The target is a GCN5 family N-acetyltransferase from Actinomycetota.

Target sequence: MFDSAVAWLTAQGRTGQWGSEPFSTDPARVARVEEWAAAGGMRIAEVDGEPAGCLVVGPAMPYVTPAPEPEVYVRVLVVDRRFPGRGIGAALLERARAEAAEQGISLVRVDCYAGDDGRLVKYYESQGFTRTEPFTVGEWPGQLLEMRL

Starting binder sequence: GLTREEVEERMEEFYERKKAEGSVDEAELAAKAKELVSRLDGDWTPFDKQQYLNELYFFYESRQ

Backbone model:
């Protein structure tokens, strides 16, 4: 199972076919979200038993402003383009929120590419995040966002 | 700009060099991936760039 999930994610990356359209804001139609390969904290969203997206949480990178309190930091959010309009991103972000609540943590943060028309930043805002500050890594334009529970 | 193949070649060269130096720091991997993906040639949407970055990052993090 775990080897298959890693292979699936690697194959998705090598094809370059990850979502060219905005993540859906519709209610999740994901059958379930489960923790695979407990090592590394990978959470897999499934649709009809097939992997459809992945969430990884962990410490924030040192190039973003340190949090002033305990946090859940979204390190990876990946959605399989075969399942458009299913709300997979929203389901995975809700999983991150639920994990924060279970731990008594009031802060969830994420960063994303902020270039072009800022559409990805607007996606996270639609999910309840608020912009905090921009940053750069080389010429990569980033935006840090937060959600307070 | 860089092609996707060139990004992957440079990322692999970076990873192997850091591995030979004794360790691979997650922050360095993420920063290098961001630097390379920001230089991609072609019509990449913000969503495509972010997901490709995440795929590269996950791929290399999982090899540690």
């Amino acid at each position: 199972m775990f080897d298959s999930a890693v292979a699936w994610l690697t194959a998705q990356g090598r094809t370059g076919q990850w979502g060219s359209e905005p993540f859906s804001t519709d209610p999740a139609r994901v059958a379930r979200v489960e923790e695979w390969a407990a090592a590394g904290g990978m959470r897999i969203a499934e649709v009809d038993g097939e992997p459809a997206g992945c969430l990884v949480v962990g410490p924030a990178m040192p190039y973003v402003t340190p949090a002033p309190e305990p946090e859940v930091y979204v390190r990876v959010l990946v959605v399989d383009r075969r399942f458009p309009g299913r709300g997979i991103g929203a389901a995975l972000l809700e999983r991150a929120r639920a994990e924060a609540a279970e731990q008594g943590i009031s802060l969830v943060r994420v960063d994303c590419y902020a270039g072009d028309d800022g559409r990805l930043v607007k996606y996270y805002e639609s999910q309840g995040f608020t912009r905090t500050e921009p940053f750069t890594v080389g010429e990569w334009p980033g935006q840090l966002l937060e959600m307070r529970l | 700009g860089l092609t996707r193949e060139e990004v992957e070649e440079r990322m692999e060269e970076f990873y192997e060099r850091k591995k030979a130096e004794g360790s691979v720091d997650e922050a360095e991997l993420a920063a290098k991936a961001k630097e390379l993906v920001s230089r991609l040639d072609g019509d990449w949407t913000p969503f495509d760039k972010q997901q490709y970055l995440n795929e590269l990052y996950f791929f290399y993090e999982s090899r540690q």

Nothing here rests on measurement; every structure and every effect on binding is a computed prediction.

## Trial 1

Does P46M + K49I make the binder–target association less stable?

Prediction: Yes, far less stable. In the starting binder's third helix, Pro46 rests against the target's Tyr113 and Asp116, while Lys49 hydrogen-bonds to Tyr113. Isoleucine cannot make that bond, and methionine may need too much room, but the variant has no reliable pose to confirm either idea. The starting design remains the current lead.

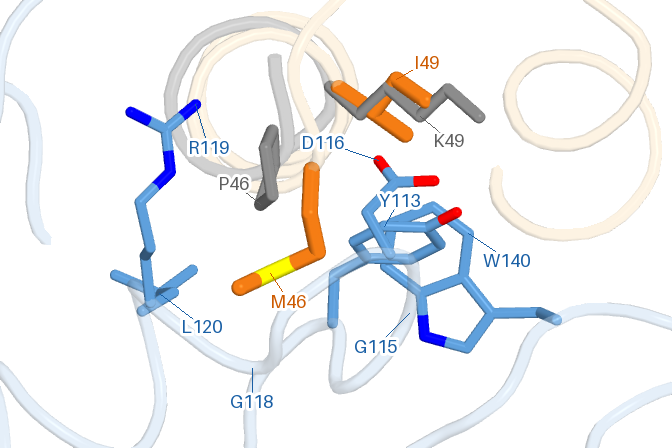
P46M + K49I overlaid on the earlier pose near target Tyr113 and Asp116, with old side chains gray, new ones orange and target residues blue. Throughout, dashed lines are the polar contacts of just the one model drawn; a bond that most other predictions lack is treated as absent in the text.

## Trial 2

Can you tell whether A31L + F47L compromises binding?

Prediction: Yes, binding is compromised. Binder Ala31 only grazes target Val137, whereas Phe47 lies among the target's Pro22, Phe23, Arg119, Leu120 and Tyr123. Leucine may fill that broad site less well than a ring, though the variant's placement is too uncertain to say.

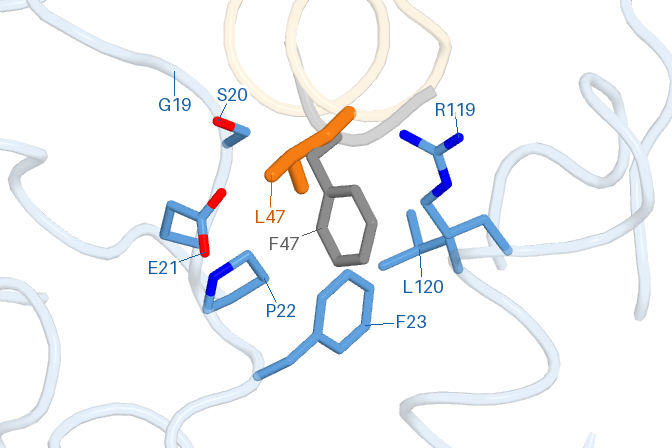
F47L beside target Pro22, Phe23, Arg119 and Leu120.

## Trial 3

Suppose S38A + F58L is introduced. What happens to binding?

Prediction: It likely improves greatly. In helix 2, Ala38 keeps serine's contact with target Trp140 and adds Glu139. In helix 3, Leu58 retains target Leu9 and trades Val6 and Met42 for Val76. The smaller hydrophobic side chain may let the binder settle better, since its Lys34 also gains a salt bridge to target Asp111. Both changes enter the current lead.

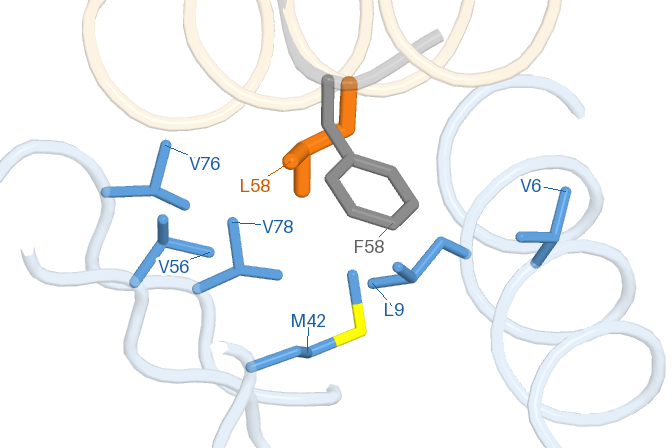
F58L among target Val6, Leu9, Met42 and Val76.

## Trial 4

Does E55D + L58F make the association less stable?

Prediction: Yes, by a wide margin. Binder Glu55 reaches target Gln12, Gly13 and Trp18, hydrogen-bonding to the Gly13 backbone; the shorter aspartate merely touches Gly13. Phe58 meets more target residues than leucine does, yet the Lys34 salt bridge disappears, as does binder Asn54's hydrogen bond to the target's Leu77 backbone. More neighbors need not mean a better fit.

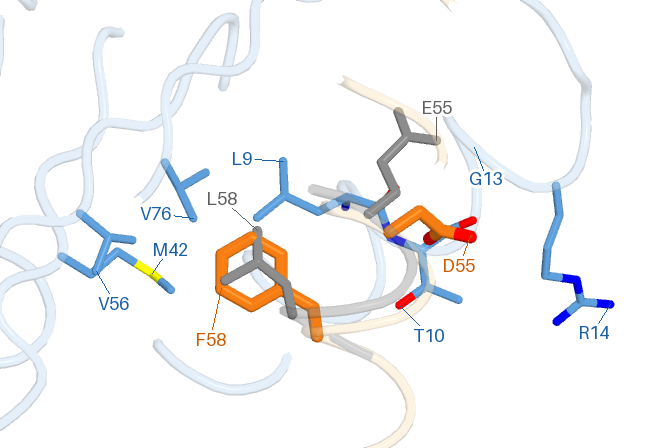
E55D + L58F near target Leu9, Gly13, Met42 and Val76.

## Trial 5

Would you say K49F + Y57L compromises binding?

Prediction: Yes, binding suffers. Both changes remove a hydrogen bond from helix 3: Lys49's to target Tyr113 and Tyr57's to target Arg75. The binder shifts, leaving Phe49 against the target's Cys54, Val76 and Val78 and Leu57 without a lasting partner. The polar tips may help hold the helix in register.

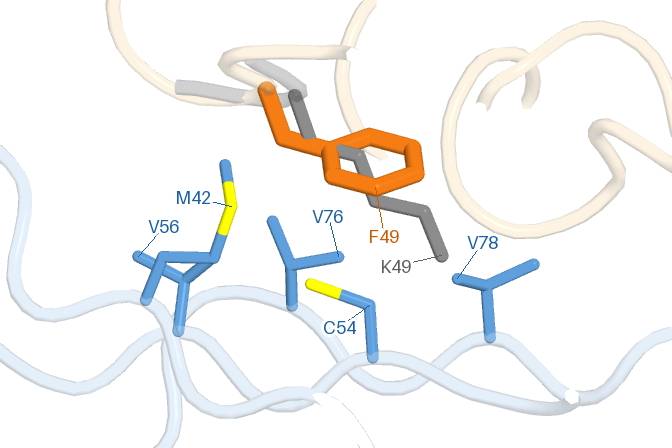
K49F near target Cys54, Val76 and Val78, with the old binder overlaid on the new pose.

## Trial 6

Suppose the binder receives A30V + K34M. How does binding respond?

Prediction: It likely improves. Val30 stays against target Tyr63, though it loses alanine's contact with Met61. Met34 gives up lysine's hydrogen bond to Tyr63 and salt bridge to Asp111, but still lies against the target's Tyr63, Val137 and Trp140. A flexible, uncharged chain plausibly suits this largely hydrophobic patch. The current lead takes both changes.

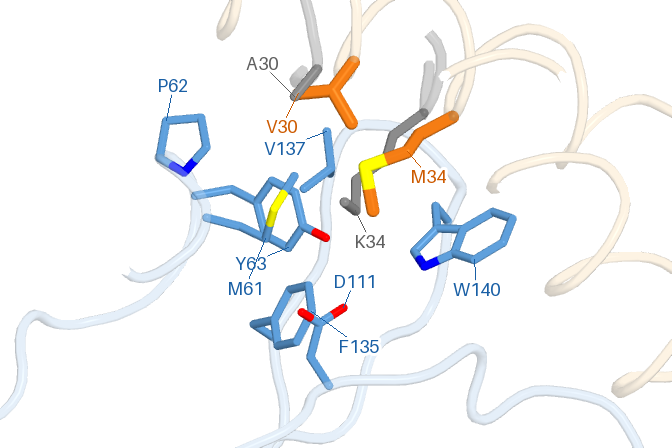
A30V + K34M beside target Tyr63, Asp111, Val137 and Trp140.

## Trial 7

Does Q50L + Y60I destabilize the association?

Prediction: Yes, severely. Binder Gln50 hydrogen-bonds to the backbone of target Tyr113 and leans on Leu120, while Tyr60 has no consistent partner. Leucine cannot satisfy a backbone polar group, which is a plausible cause, but no dependable pose emerges to support it.

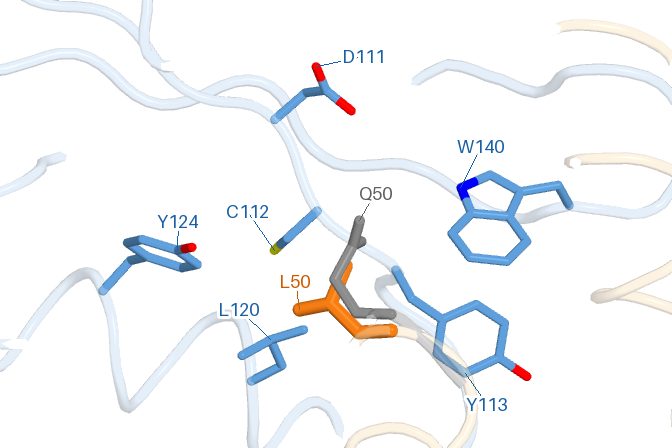
Q50L overlaid on the earlier pose near target Tyr113 and Leu120.

## Trial 8

Can you tell whether Q51F + S62F compromises binding?

Prediction: Yes, binding is badly compromised. Phe51 keeps glutamine's contact with target Val78 and adds Gly13 and Trp18, but forfeits the hydrogen bond to the Val79 backbone. Binder Asn54 also loses its bond to target Leu77. Position 62 is peripheral either way, so the likelier lesson is that a ring cannot replace hydrogen bonds along this strand.

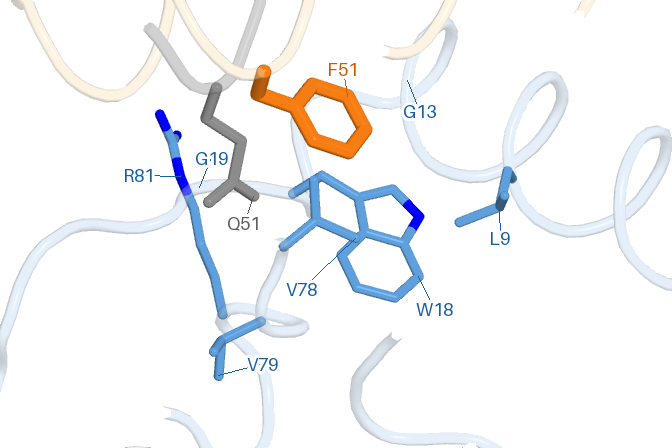
Q51F near target Gly13, Trp18, Val78 and Val79.

## Trial 9

Suppose M34Y + L58E is introduced. What becomes of binding?

Prediction: It probably weakens sharply. Tyr34 preserves methionine's contacts and adds a hydrogen bond to target Tyr63. Glu58, however, loses leucine's hold on target Trp36 and Val76, and binder Asn54 again lets go of Leu77. A charge at this hydrophobic site is the more obvious suspect, though the changes are not tested apart.

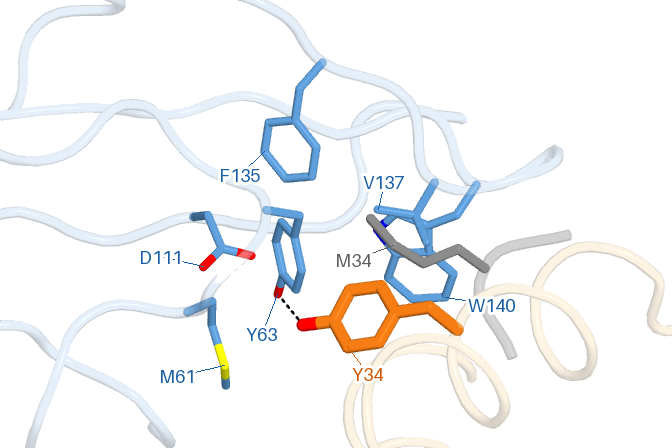
M34Y among target Tyr63, Val137 and Trp140.

## Trial 10

Does E8I + E55M make the association less stable?

Prediction: Yes, it becomes less stable. Position 8, in helix 1, moves from target Trp18 to Arg14. Met55 lies against the target's Leu9, Gln12, Trp18 and Val78, a closer fit than glutamate has in the current lead. Binder Ala38 loses target Trp140 and Tyr52 loses Trp18, but the contacts do not clearly explain the decline.

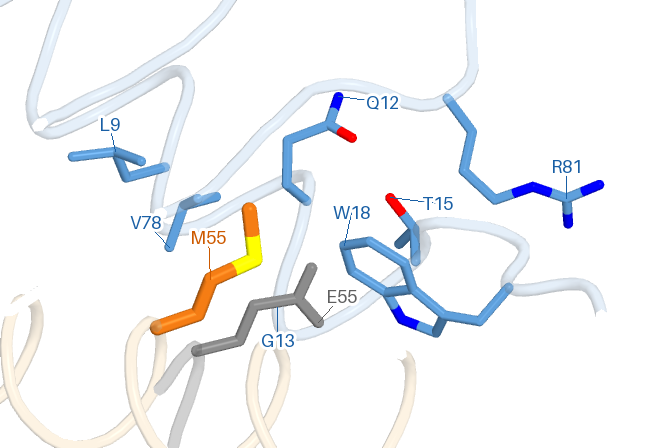
E55M among target Leu9, Gln12, Trp18 and Val78.

## Trial 11

Would you say E8D + M34V compromises binding?

Prediction: Yes, binding is weaker. Both side chains get shorter. Asp8 loses target Trp18 and only brushes Gly16 and Gln17. Val34 keeps target Val137 and Trp140 but misses Tyr63, suggesting that reach matters here as well as hydrophobicity. Binder Tyr57 also loses its hydrogen bond to target Arg75.

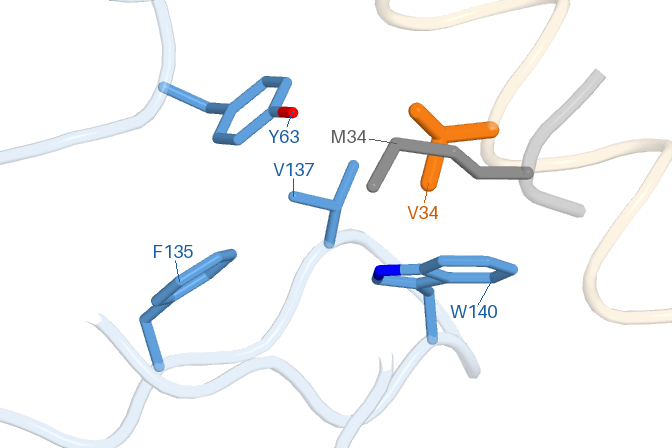
M34V beside target Tyr63, Val137 and Trp140.

## Trial 12

Suppose the binder carries T45W + P46Y. What happens to binding?

Prediction: It probably weakens. Loop residue Thr45 skims target Arg119, and tryptophan finds no stable partner. Tyr46 loses proline's contact with target Tyr113 and hardly meets Asp116, while binder Lys49 loses its bond to Tyr113. The start of helix 3 seems ill suited to large rings.

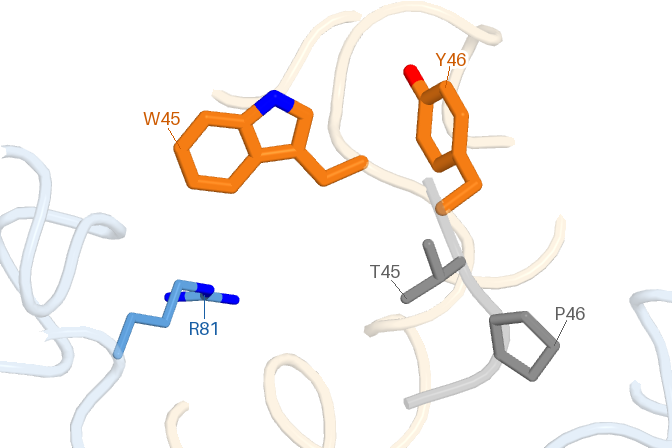
T45W + P46Y with target Arg81, the old binder overlaid on the new pose.

## Trial 13

Does A31I + P46A make the association less stable?

Prediction: No, it becomes more stable. Ile31 turns alanine's glancing touch on target Val137 into real packing. Ala46 keeps target Tyr113 and Asp116 and adds a hydrogen bond from its own backbone to Asp116, probably using the amide hydrogen that proline lacks. Either change may contribute, and both join the current lead.

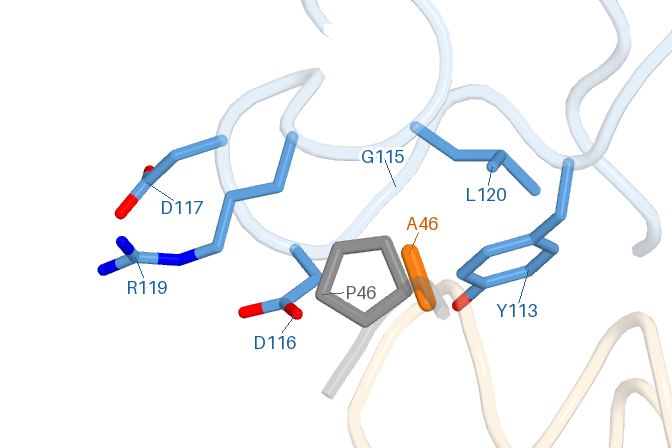
P46A beside target Tyr113 and Asp116.

## Trial 14

Can you tell whether E26R + A46L compromises binding?

Prediction: Yes, heavily. Binder Glu26 touches target Pro62 and forms a salt bridge with Arg75; arginine brings a like charge and keeps neither contact. Leu46 still meets target Tyr113 and Asp116 but loses the backbone hydrogen bond. The binder shifts and its Phe47 leaves target Tyr123, perhaps through repulsion, crowding or both.

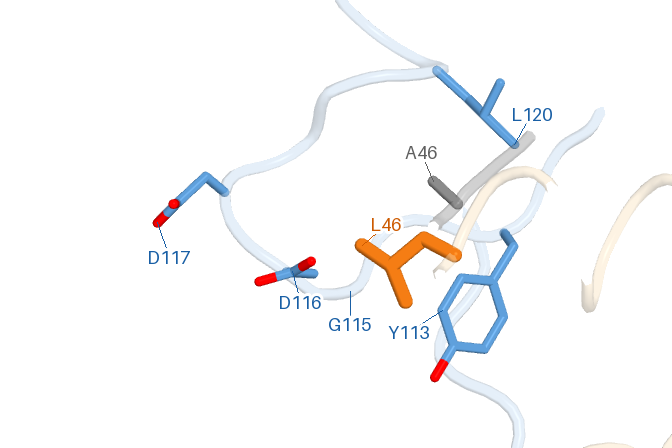
A46L beside target Tyr113 and Asp116.

## Trial 15

Suppose T45I + F59I is introduced. How does binding fare?

Prediction: It probably weakens a great deal. Binder Thr45 lightly touches target Asp116, and Phe59 rests on target Trp18. Isoleucine removes a hydroxyl that might cap helix 3 at one site and an aromatic contact at the other. With no trustworthy pose, the cause stays open.

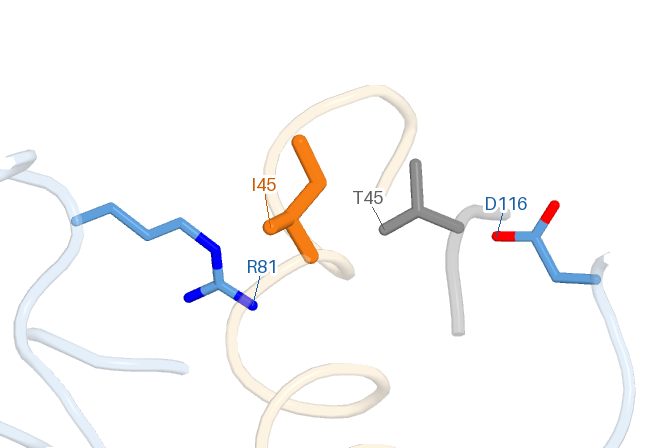
T45I overlaid on the earlier pose near target Arg81 and Asp116.

## Trial 16

Does E26Q + Y57R destabilize the association?

Prediction: No, stability is about the same. Gln26 loses glutamate's contacts with target Pro62 and Arg75. Arg57 replaces tyrosine's contacts with packing against Arg75 and a hydrogen bond to its backbone, which may offset the nearby like charge. The salt bridge thus appears dispensable in this pairing. The current lead is unchanged.

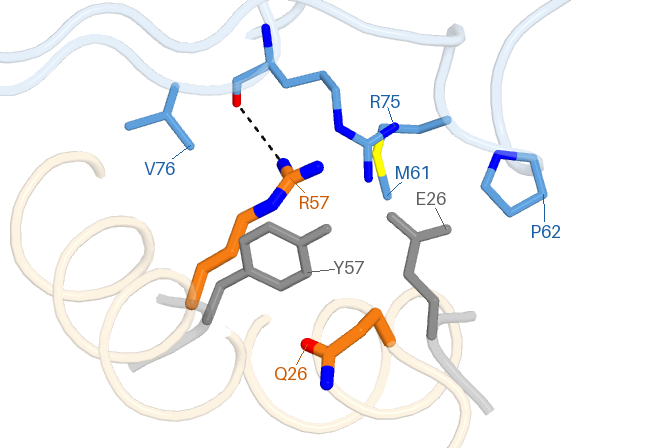
E26Q + Y57R near target Pro62, Arg75 and Val76.

## Trial 17

Would you say L53V + F59Y compromises binding?

Prediction: No, binding is essentially intact. Val53 meets target Trp140 as leucine does, so a smaller hydrophobic residue seems sufficient. Tyr59 loses phenylalanine's contact with target Trp18 at little apparent net cost. Neither change is adopted.

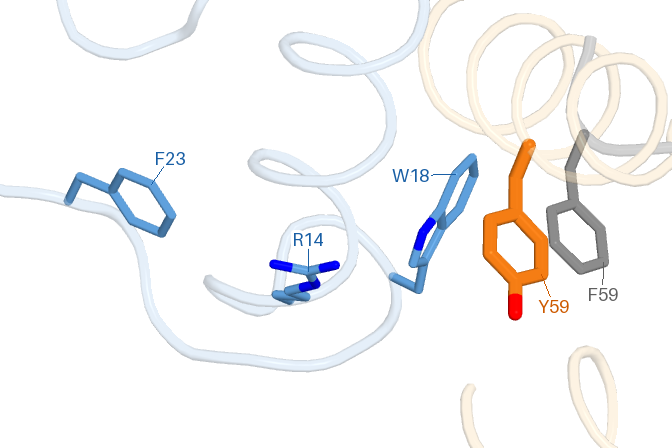
F59Y near target Arg14, Trp18 and Phe23.

## Trial 18

Suppose the binder receives A38R + Q51V. What happens to binding?

Prediction: It probably weakens drastically. The binder adopts a different pose, with position 38 leaving target Glu139 and Trp140 for Pro22 and Phe23. Val51 loses glutamine's contact with target Val78 and bond to the Val79 backbone. Arginine's bulk or the missing hydrogen bond could each unseat the binder.

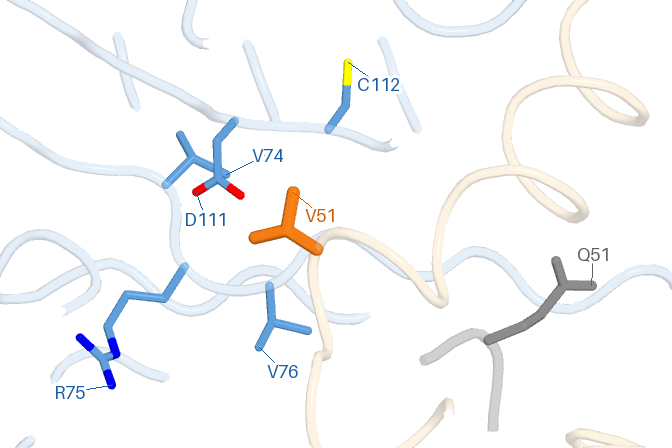
Q51V near target Arg75 and Val76, with the old binder overlaid on the new pose.

## Trial 19

Does K49F + Q50M make the association less stable?

Prediction: Yes, much less stable. Binder Lys49 lies against target Tyr113 and Trp140, while Gln50 touches Leu120 and Trp140 and bonds to the Tyr113 backbone. The variant cannot be placed reliably, but as in earlier trials, hydrophobic replacements at these positions accompany a decline.

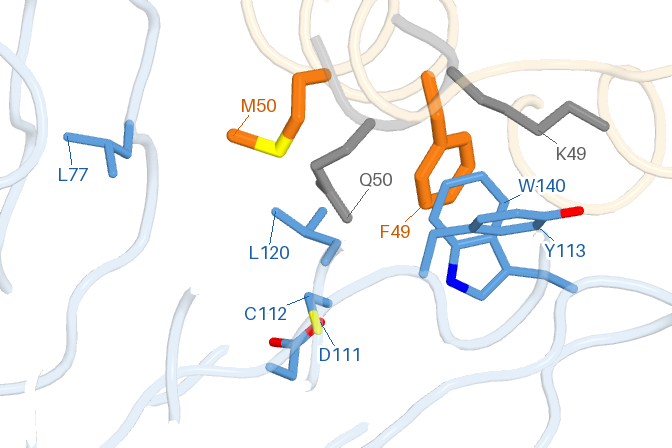
K49F + Q50M overlaid on the earlier pose near target Tyr113, Leu120 and Trp140.

## The design and its target

The best design comes from Trial 13 and carries A30V + A31I + K34M + S38A + P46A + F58L. It is predicted to bind far better than the start, with a confidently modelled interface.

Final binder sequence: GLTREEVEERMEEFYERKKAEGSVDEAELVIKAMELVARLDGDWTAFDKQQYLNELYLFYESRQ

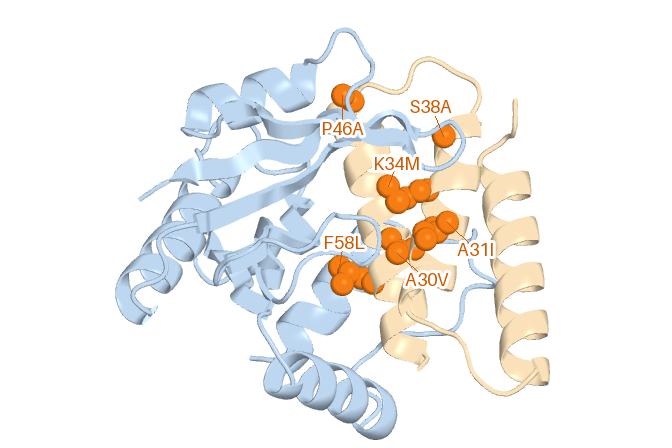
The whole final complex, with the target pale blue, the binder pale orange and side chains that differ from the start as orange spheres.

Because changes always come in pairs, single-position preferences are inferences. On binder helix 2, the predictions favor hydrophobic coverage of target Tyr63, Val137 and Trp140: valine at 30, isoleucine at 31, a long, flexible methionine at 34 and a small alanine at 38.

On helix 3, they favor alanine at 46 beside target Asp116, phenylalanine at 47 against Leu120 and Tyr123, and leucine at 58 against Leu9 and Val76. Between these, they favor keeping Lys49, along with Gln50, Gln51 and Asn54, whose amides bond to the target backbone at Tyr113, Val79 and Leu77 respectively. Binder positions 26, 53, 57 and 59 tolerate some substitutions, though others fare poorly.

The predictions argue against bulk at binder positions 38 and 46, a ring or negative charge at 58, and arginine at 26. Above all, they disfavor trading the polar side chains at 49 to 51 for hydrophobic ones, even when the replacement touches more of the target.